# Fitting a helical minibinder to NusG

How does a small protein cover a surface that mixes oily rings with charged side chains? Burying nonpolar groups is favorable, but burying a charge without a partner is costly. That is the problem posed by this site on the antitermination protein NusG from Bacteroidota.

Target sequence: MMSNLWHVLYTAPRAEKRVNIQLLELGVETYLPLYQATRQWVDRKKLVEVPLFSSYIFVRHTERDYFRIVQTQGVVRFVYYCGRPAVIREEEINRIREFLVRTDGYRTWLEPEMSVEIIRGPFCGAIGQIERVGRNKLRLRINALGTVVYAELERESVRVLEMA

Starting binder: QQEKEFSSFWLGGLLNFLIKQYKELKKKYKNGEISKKVAKRKFKKLYRNTKELAKDAAKAGIKDAVKTAKKLLKKIIKEIKQ

The two are predicted to dock like this:
Amino acid sequence: MMSNLWHVLYTAPRAEKRVNIQLLELGVETYLPLYQATRQWVDRKKLVEVPLFSSYIFVRHTERDYFRIVQTQGVVRFVYYCGRPAVIREEEINRIREFLVRTDGYRTWLEPEMSVEIIRGPFCGAIGQIERVGRNKLRLRINALGTVVYAELERESVRVLEMA
Amino acid sequence: QQEKEFSSFWLGGLLNFLIKQYKELKKKYKNGEISKKVAKRKFKKLYRNTKELAKDAAKAGIKDAVKTAKKLLKKIIKEIKQ
Repeated sequence: MMSNLWHVLYTAPRAEKRVNIQLLELGVETYLPLYQATRQWVDRKKLVEVPLFSSYIFVRHTERDYFRIVQTQGVVRFVYYCGRPAVIREEEINRIREFLVRTDGYRTWLEPEMSVEIIRGPFCGAIGQIERVGRNKLRLRINALGTVVYAELERESVRVLEMA
Repeated sequence: QQEKEFSSFWLGGLLNFLIKQYKELKKKYKNGEISKKVAKRKFKKLYRNTKELAKDAAKAGIKDAVKTAKKLLKKIIKEIKQ
């Protein structure tokens, strides 16, 4: 049977990312929609990626993969409606992708103490820390060559760094 | 009806995300972390995004999602008009 249908997995709480990695390693196509949020971390704010739908992952698979997928650690079951596996159309998946773009879901609120990469202007490529968030501009603290430089840049001139 | 039940599920998730954005924006404005002008601009964007999702929910016939979106729109409007 040829399959290119999307289905929905229910996972154990907070297992979404682990299950996603394991399924990708099995060669299963997945979509785990994530949005960026900030968390307070010791003496700074940290960027984290949070599942848009807690405990759910979308997978595209053939029936051949069914048991391999359900046996993956952290997977609880496929989601069923009226005794049949829930099926998601490709266009619905794309609507979720577009929603995250339109709502800036992959873009966090900029806050003091965040580390950012400068992507425009004369400091392009440098890493700075946000000292103050103003109405239209950021004051960044940049450590360069053993000195601290302060710059005011537009919000669009920075990109938030991924956390390790 | 299976498609409607599933659409209700993920539309609910998208609405919950917008509700979280509303709460975070309101908190930042209350705490003085953003100016009134910045907050108003962001609330206007949030209003438009919520209205678009409400239209999607209405087109899909998902009444619970429409009700939730309308409640959120009313809250956002209050913030814009202050």

The structures and binding effects described here are a prediction model's informed guesses, and none has been measured. Every substitution is in the binder, and each trial is compared with the reference, the best design up to that point.

## The faces of the two binder helices

Q: In helix 2, E52 only grazes target R102, and D56 has no steady partner. Could E52Y with D56Y weaken the interaction?

A: Unlikely; they are predicted to strengthen it, and this becomes the reference. Binder Y52 lies against target F99 and R102, while binder Y56 rests on target R95 and hydrogen-bonds to it. Tyrosine probably suits these arginines by offering both a broad ring and a polar tip.

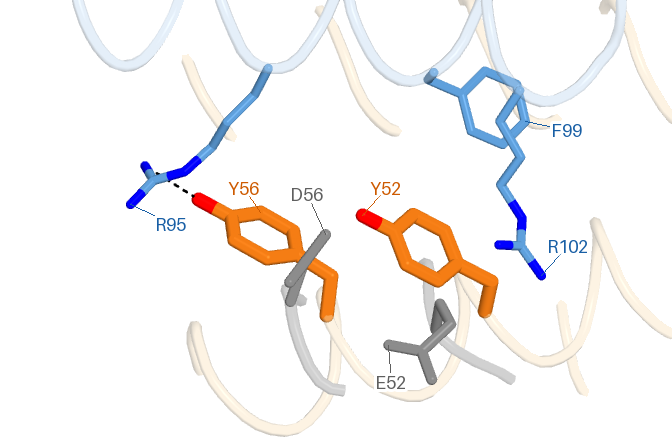
D56Y and E52Y beside target R95, F99 and R102, with old side chains gray, new ones orange and target residues blue. These views use one predicted model apiece and draw its polar contacts as dashes; only those that persist from model to model count as bonds in the text.

Q: In helix 1, G13 brushes target L52 and F53, and L14 touches target L52 and F99. Could G13N with L14I give a tighter hold?

A: Yes, the modelled hold is tighter, and both are kept. Binder N13 meets target F53, and I14 contacts target F99 and L100. Filling the space left by glycine may help, though the pair's effects cannot be separated.

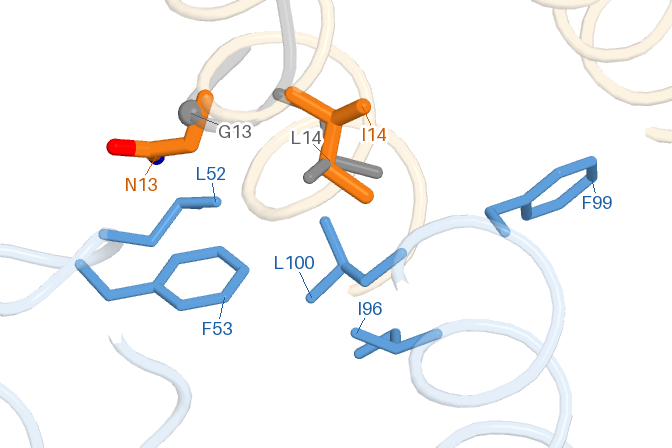
L14I and G13N with target L52, F53, I96, F99 and L100.

## The N-terminal end and the connecting loop

Q: Terminal Q1 has no steady contact, F6 in helix 1 touches target F58, Y81, I88, E92 and I96, and N49 in helix 2 hydrogen-bonds to the backbone of target R102. What happens with Q1S, F6M and N49D?

A: Predicted affinity rises, and all three enter the reference. The pose shifts, with binder M6 settling against target V8, Y81, A86, V87 and I88, while S1 stays free. Binder D49 forms a salt bridge with target R102 and a hydrogen bond to Y106. Flexible methionine and the new charge pair are both plausible contributors.

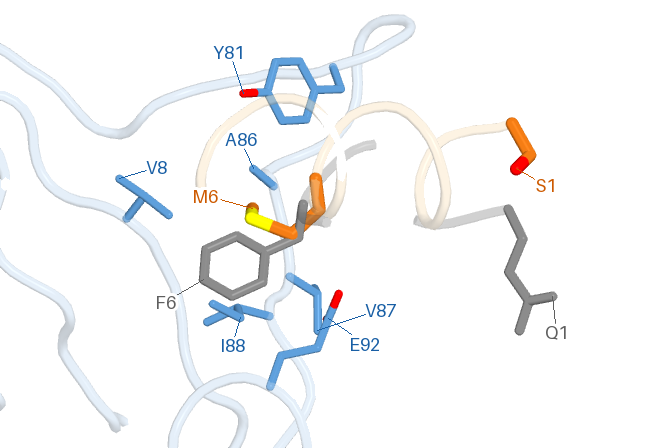
F6M and Q1S with target V8, Y81, A86, V87, I88 and E92, the old binder laid onto the new pose.

Q: N31, ending helix 1, has no steady partner, while loop residues G32 and E33 make backbone hydrogen bonds to target R135 and R155, respectively. Would N31K, G32V and E33D make binding worse or better?

A: Neither, by prediction, so the reference stays. Both bonds disappear, and binder D33 merely skims target P112. These loop bonds seem to contribute little.

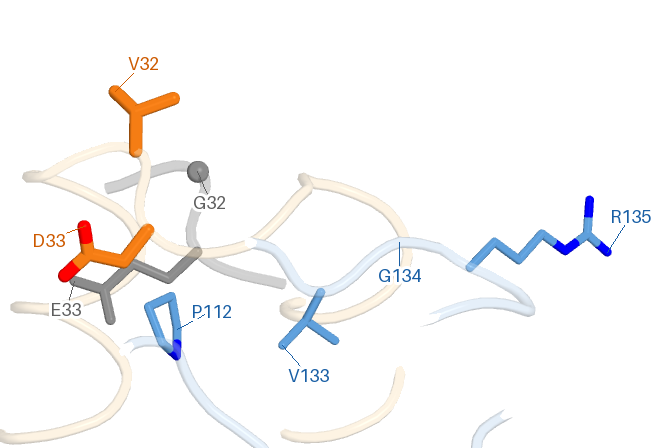
E33D and G32V with target P112, V133, G134 and R135.

## The hydrophobic patch and the target helix

Q: In helix 1, F9 nestles among target V8, F53, Y56 and F58, while K30 has no steady contact. Could F9L with K30D weaken the interaction?

A: Yes, it is expected to weaken greatly. Neither new residue finds a steady partner, and binder M6 loses target Y81 and V87. Leucine is probably too small to replace the ring in this aromatic cluster.

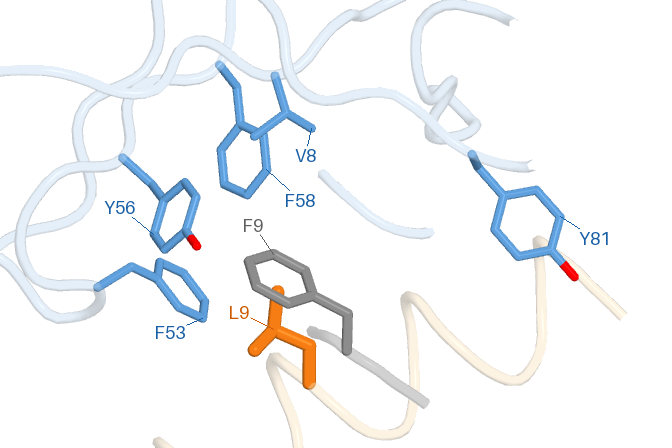
F9L with target V8, F53, Y56, F58 and Y81.

Q: Binder M6 spans target V8, Y81 and A86 to I88. Binder W10 touches target F53, R95 and I96 and hydrogen-bonds to E92. In helix 2, K45 bonds to the target's R102 backbone and lies along G105 and Y106. Could M6I, W10Y and K45N tighten the hold?

A: No, the predicted hold is far looser. Binder I6 keeps only target A86 to I88, binder Y10 keeps only target I96, and N45 loses its partners. Each replacement has less reach, so any of them could be responsible.

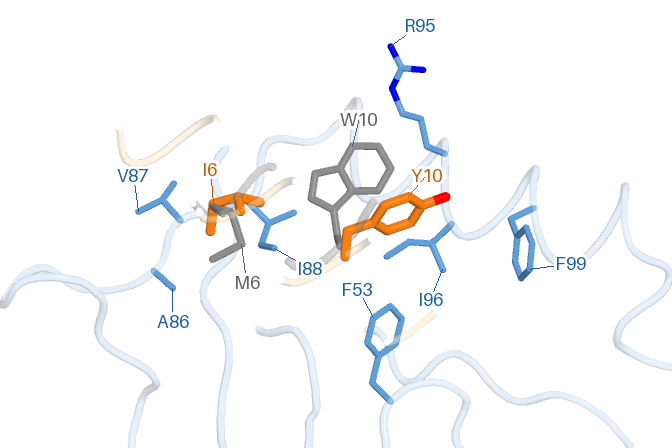
M6I and W10Y with target F53, A86, V87, I88, R95, I96 and F99.

Q: Y29, late in helix 1, grazes target R135, and binder Y56 rests on target R95. What happens with Y29V and Y56R?

A: Computed affinity falls sharply. Binder V29 has no steady contact, and R56 puts a positive charge beside target R95. Repulsion is a likely cause, although the loss of Y29 may also matter.

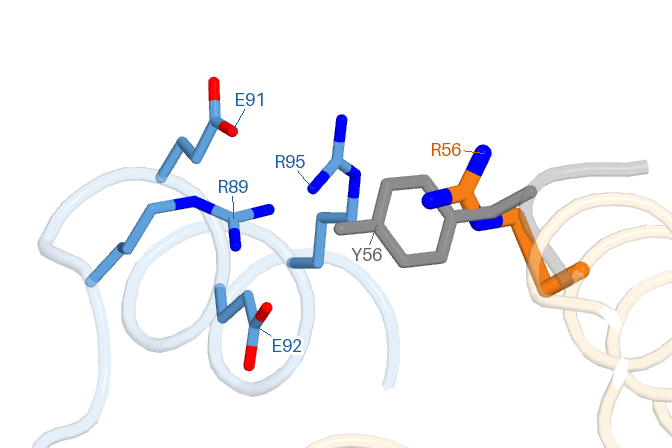
Y56R with target R89, E91, E92 and R95.

Q: In helix 2, L46 leans on target Y106, and L53 just reaches target F99. Would L46V with L53R make binding worse or better?

A: Far worse, in the model, which cannot place the binder reliably. Contacts therefore offer no explanation, though arginine may be unwelcome near the target's arginines, or the leucines may support the binder's fold.

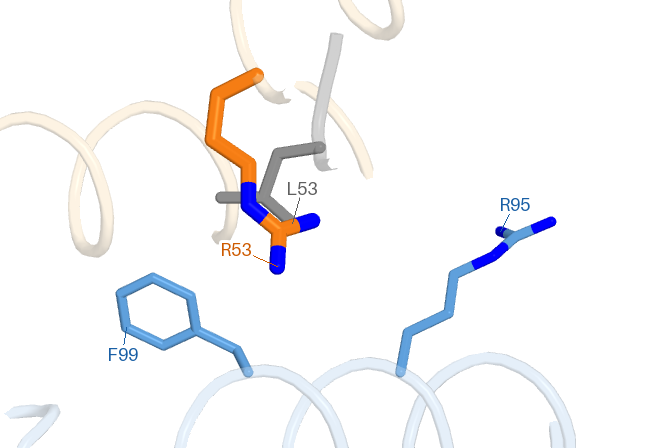
L53R with target R95 and F99.

## The rim and the middle of the interface

Q: In helix 1, E5 touches target Y81 and S7 hydrogen-bonds to target E92; in helix 2, R41 rests on target W109. Could E5Y, S7N and R41T weaken the interaction?

A: Unlikely; it is predicted to stay similar, and the reference is unchanged. Binder Y5 still meets target Y81, N7 only brushes target R89 and E92, and T41 lets go. Binder M6 loses target V8 and Y81, but new contacts from S1 and Q2 may compensate.

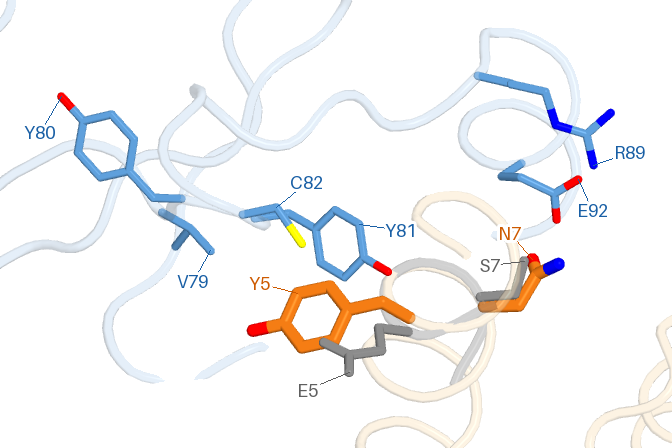
E5Y and S7N with target V79, Y80, Y81, C82, R89 and E92.

Q: L18 in helix 1 touches target F99 and Y106, loop residue S35 shares a backbone hydrogen bond with target R135, and binder Y52 lies on target R102. Could L18M, S35A and Y52F tighten the hold?

A: No, the modelled hold is looser. Binder M18 and F52 keep the same partners, A35 loses the loop bond, and binder F17 trades target Y106 for R107. These modest changes do not single out a cause.

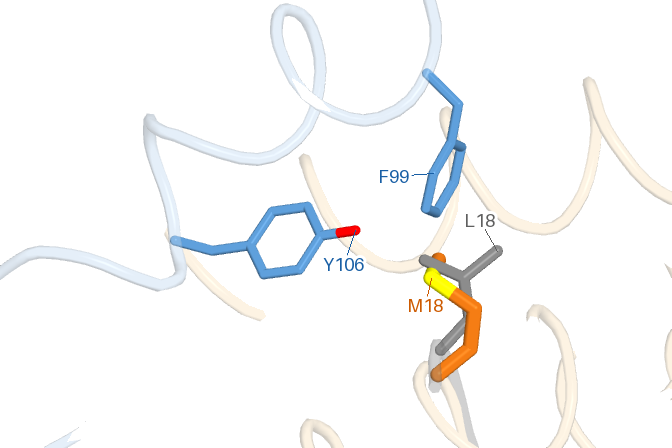
L18M with target F99 and Y106.

Q: Binder N31 has no steady partner, L53 skims target F99, and binder Y56 rests on target R95. What happens with N31S, L53E and Y56F?

A: Predicted affinity drops steeply. Binder S31 stays free, F56 keeps target R95, and E53 meets target F99 and forms a salt bridge with R102. However, the pose shifts, and binder M6 loses target V8, Y81 and V87. The new charge pair apparently cannot offset the disturbance.

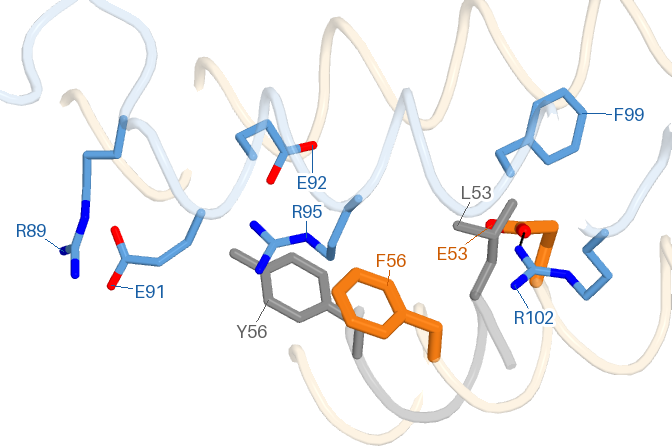
Y56F and L53E with target R89, E91, E92, R95, F99 and R102.

Q: F17, midway along helix 1, contacts target Y35, L52, F99, T103 and Y106, while binder Y56 lies on target R95. Would F17D with Y56F make binding worse or better?

A: Worse, by prediction. The binder takes a different pose, with D17 grazing target Y10 and Y56, and binder F56 against target F53, R95, I96 and F99. Aspartate probably cannot occupy the largely nonpolar site that held the ring.

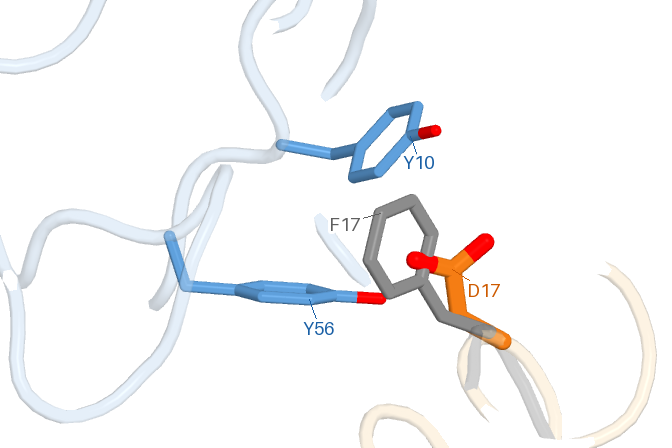
F17D with target Y10 and Y56, the old binder laid onto the new pose.

## Helix 1 and the flanking contacts

Q: Binder F9 sits among target V8, F53, Y56 and F58, and loop residue I34 brushes target R135 and R155. Could F9Y with I34R weaken the interaction?

A: Yes, the predicted weakening is large. The pose shifts, binder Y9 retains only target F53, and R34 hydrogen-bonds to the backbone of target L110. The pocket may have no room for a hydroxyl.

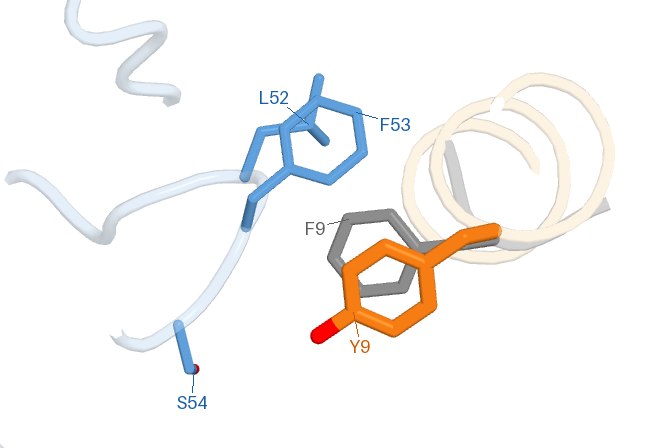
F9Y with target L52, F53 and S54, the old binder laid onto the new pose.

Q: Binder M6 touches target V8, Y81 and A86 to I88, and R41 touches target W109. Could M6E with R41K tighten the hold?

A: No, a much looser hold is expected. Binder E6 keeps target V87 and I88 and bonds to the V87 backbone, while K41 loses target W109. That contact also vanished with R41T at no net cost, so charge in the oily pocket is the likelier culprit.

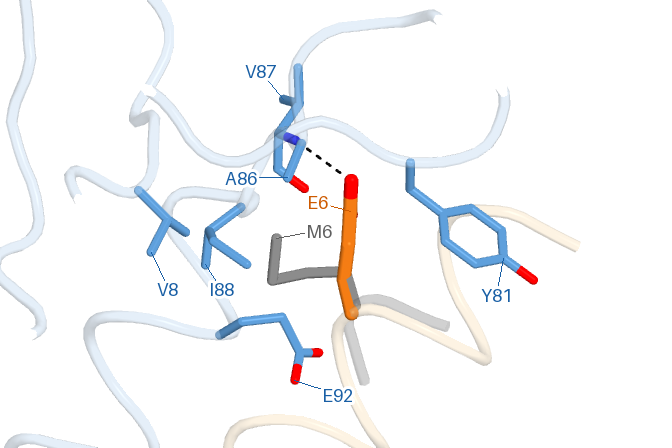
M6E with target V8, Y81, A86, V87, I88 and E92.

Q: Binder E5 touches target Y81, and F9 fills the aromatic cluster around target F53. What happens with E5R and F9L?

A: Modelled affinity falls sharply. Binder R5 keeps target Y81, but L9 only grazes target Y56, and binder M6 loses target A86 and V87. F9L has now fared badly with different companions, which points to the missing ring.

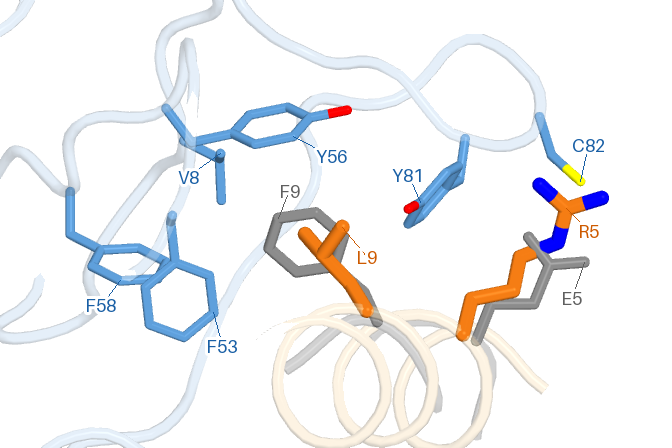
F9L and E5R with target V8, F53, Y56, F58, Y81 and C82.

Q: In helix 1, L18 touches target F99 and Y106, and Q21 touches target Y106; V38 in helix 2 has no steady partner. Would L18Y, Q21F and V38F make binding worse or better?

A: Neither, by prediction, and the reference stands. Binder Y18 keeps only target Y106, F21 meets target Y106 and W109, and F38 skims W109. Binder F17 also loses target F99, so gains and losses may cancel.

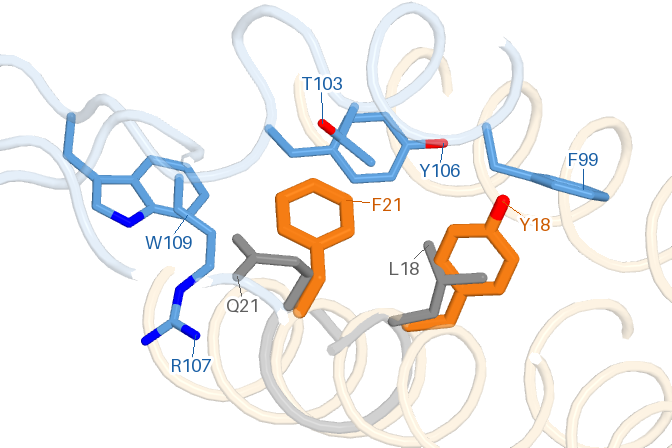
Q21F and L18Y with target F99, T103, Y106, R107 and W109.

Q: Binder F9 occupies the aromatic cluster, and W10 touches target F53, R95 and I96 while bonding to E92. Could F9I with W10F weaken the interaction?

A: Yes, it is predicted to weaken greatly, and no dependable pose emerges. There are no contacts to interpret, but losing a ring at 9 and the indole NH at 10 could both hurt.

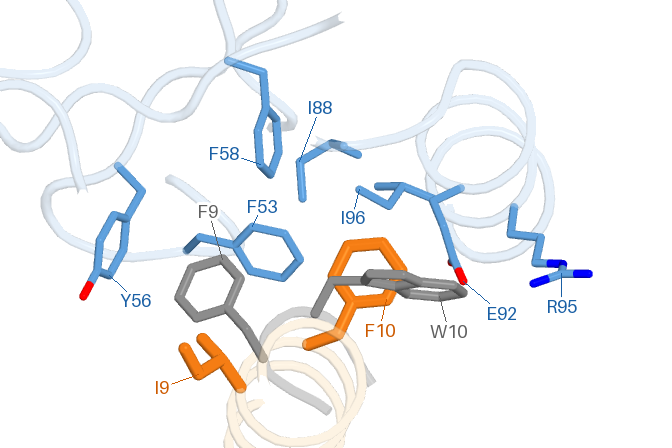
W10F and F9I with target F53, Y56, F58, I88, E92, R95 and I96.

## The whole interface

The best design is the reference from the third trial, carrying Q1S, F6M, G13N, L14I, N49D, E52Y and D56Y. Its interface is modelled with confidence, and it is predicted to bind far better than the start.

Final binder: SQEKEMSSFWLGNILNFLIKQYKELKKKYKNGEISKKVAKRKFKKLYRDTKYLAKYAAKAGIKDAVKTAKKLLKKIIKEIKQ

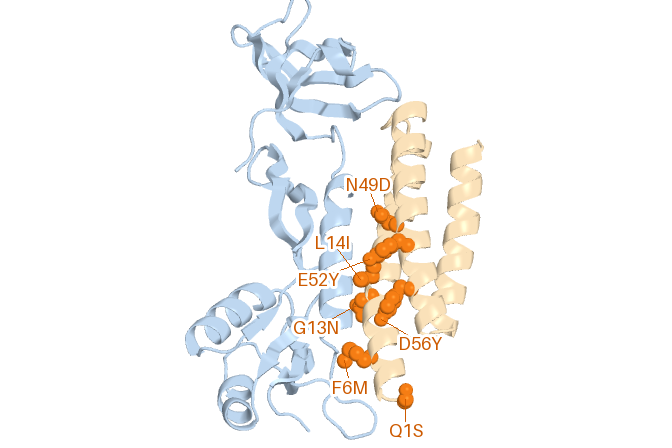
The final complex, with the target pale blue, the binder pale orange and side chains that differ from the start as orange spheres.

Although substitutions were tested in groups, the predictions favor a hydrophobic stripe along binder helix 1. They favor a flexible, nonpolar methionine at 6 near target I88, phenylalanine at 9 in the aromatic cluster, and tryptophan at 10 bonding to target E92. Binder I14, F17 and L18 continue the stripe over target F99. On helix 2, they favor aspartate at 49 for target R102 and Y106, and tyrosines at 52 and 56 against target R102 and R95.

They disfavor leucine, isoleucine or tyrosine at binder position 9, smaller rings at 10, acids at 6 or 17, either charge at 53, and arginine at 56. Binder positions 5, 7, 21, 31 to 33 and 41 appear more forgiving, provided the central nonpolar fit is preserved.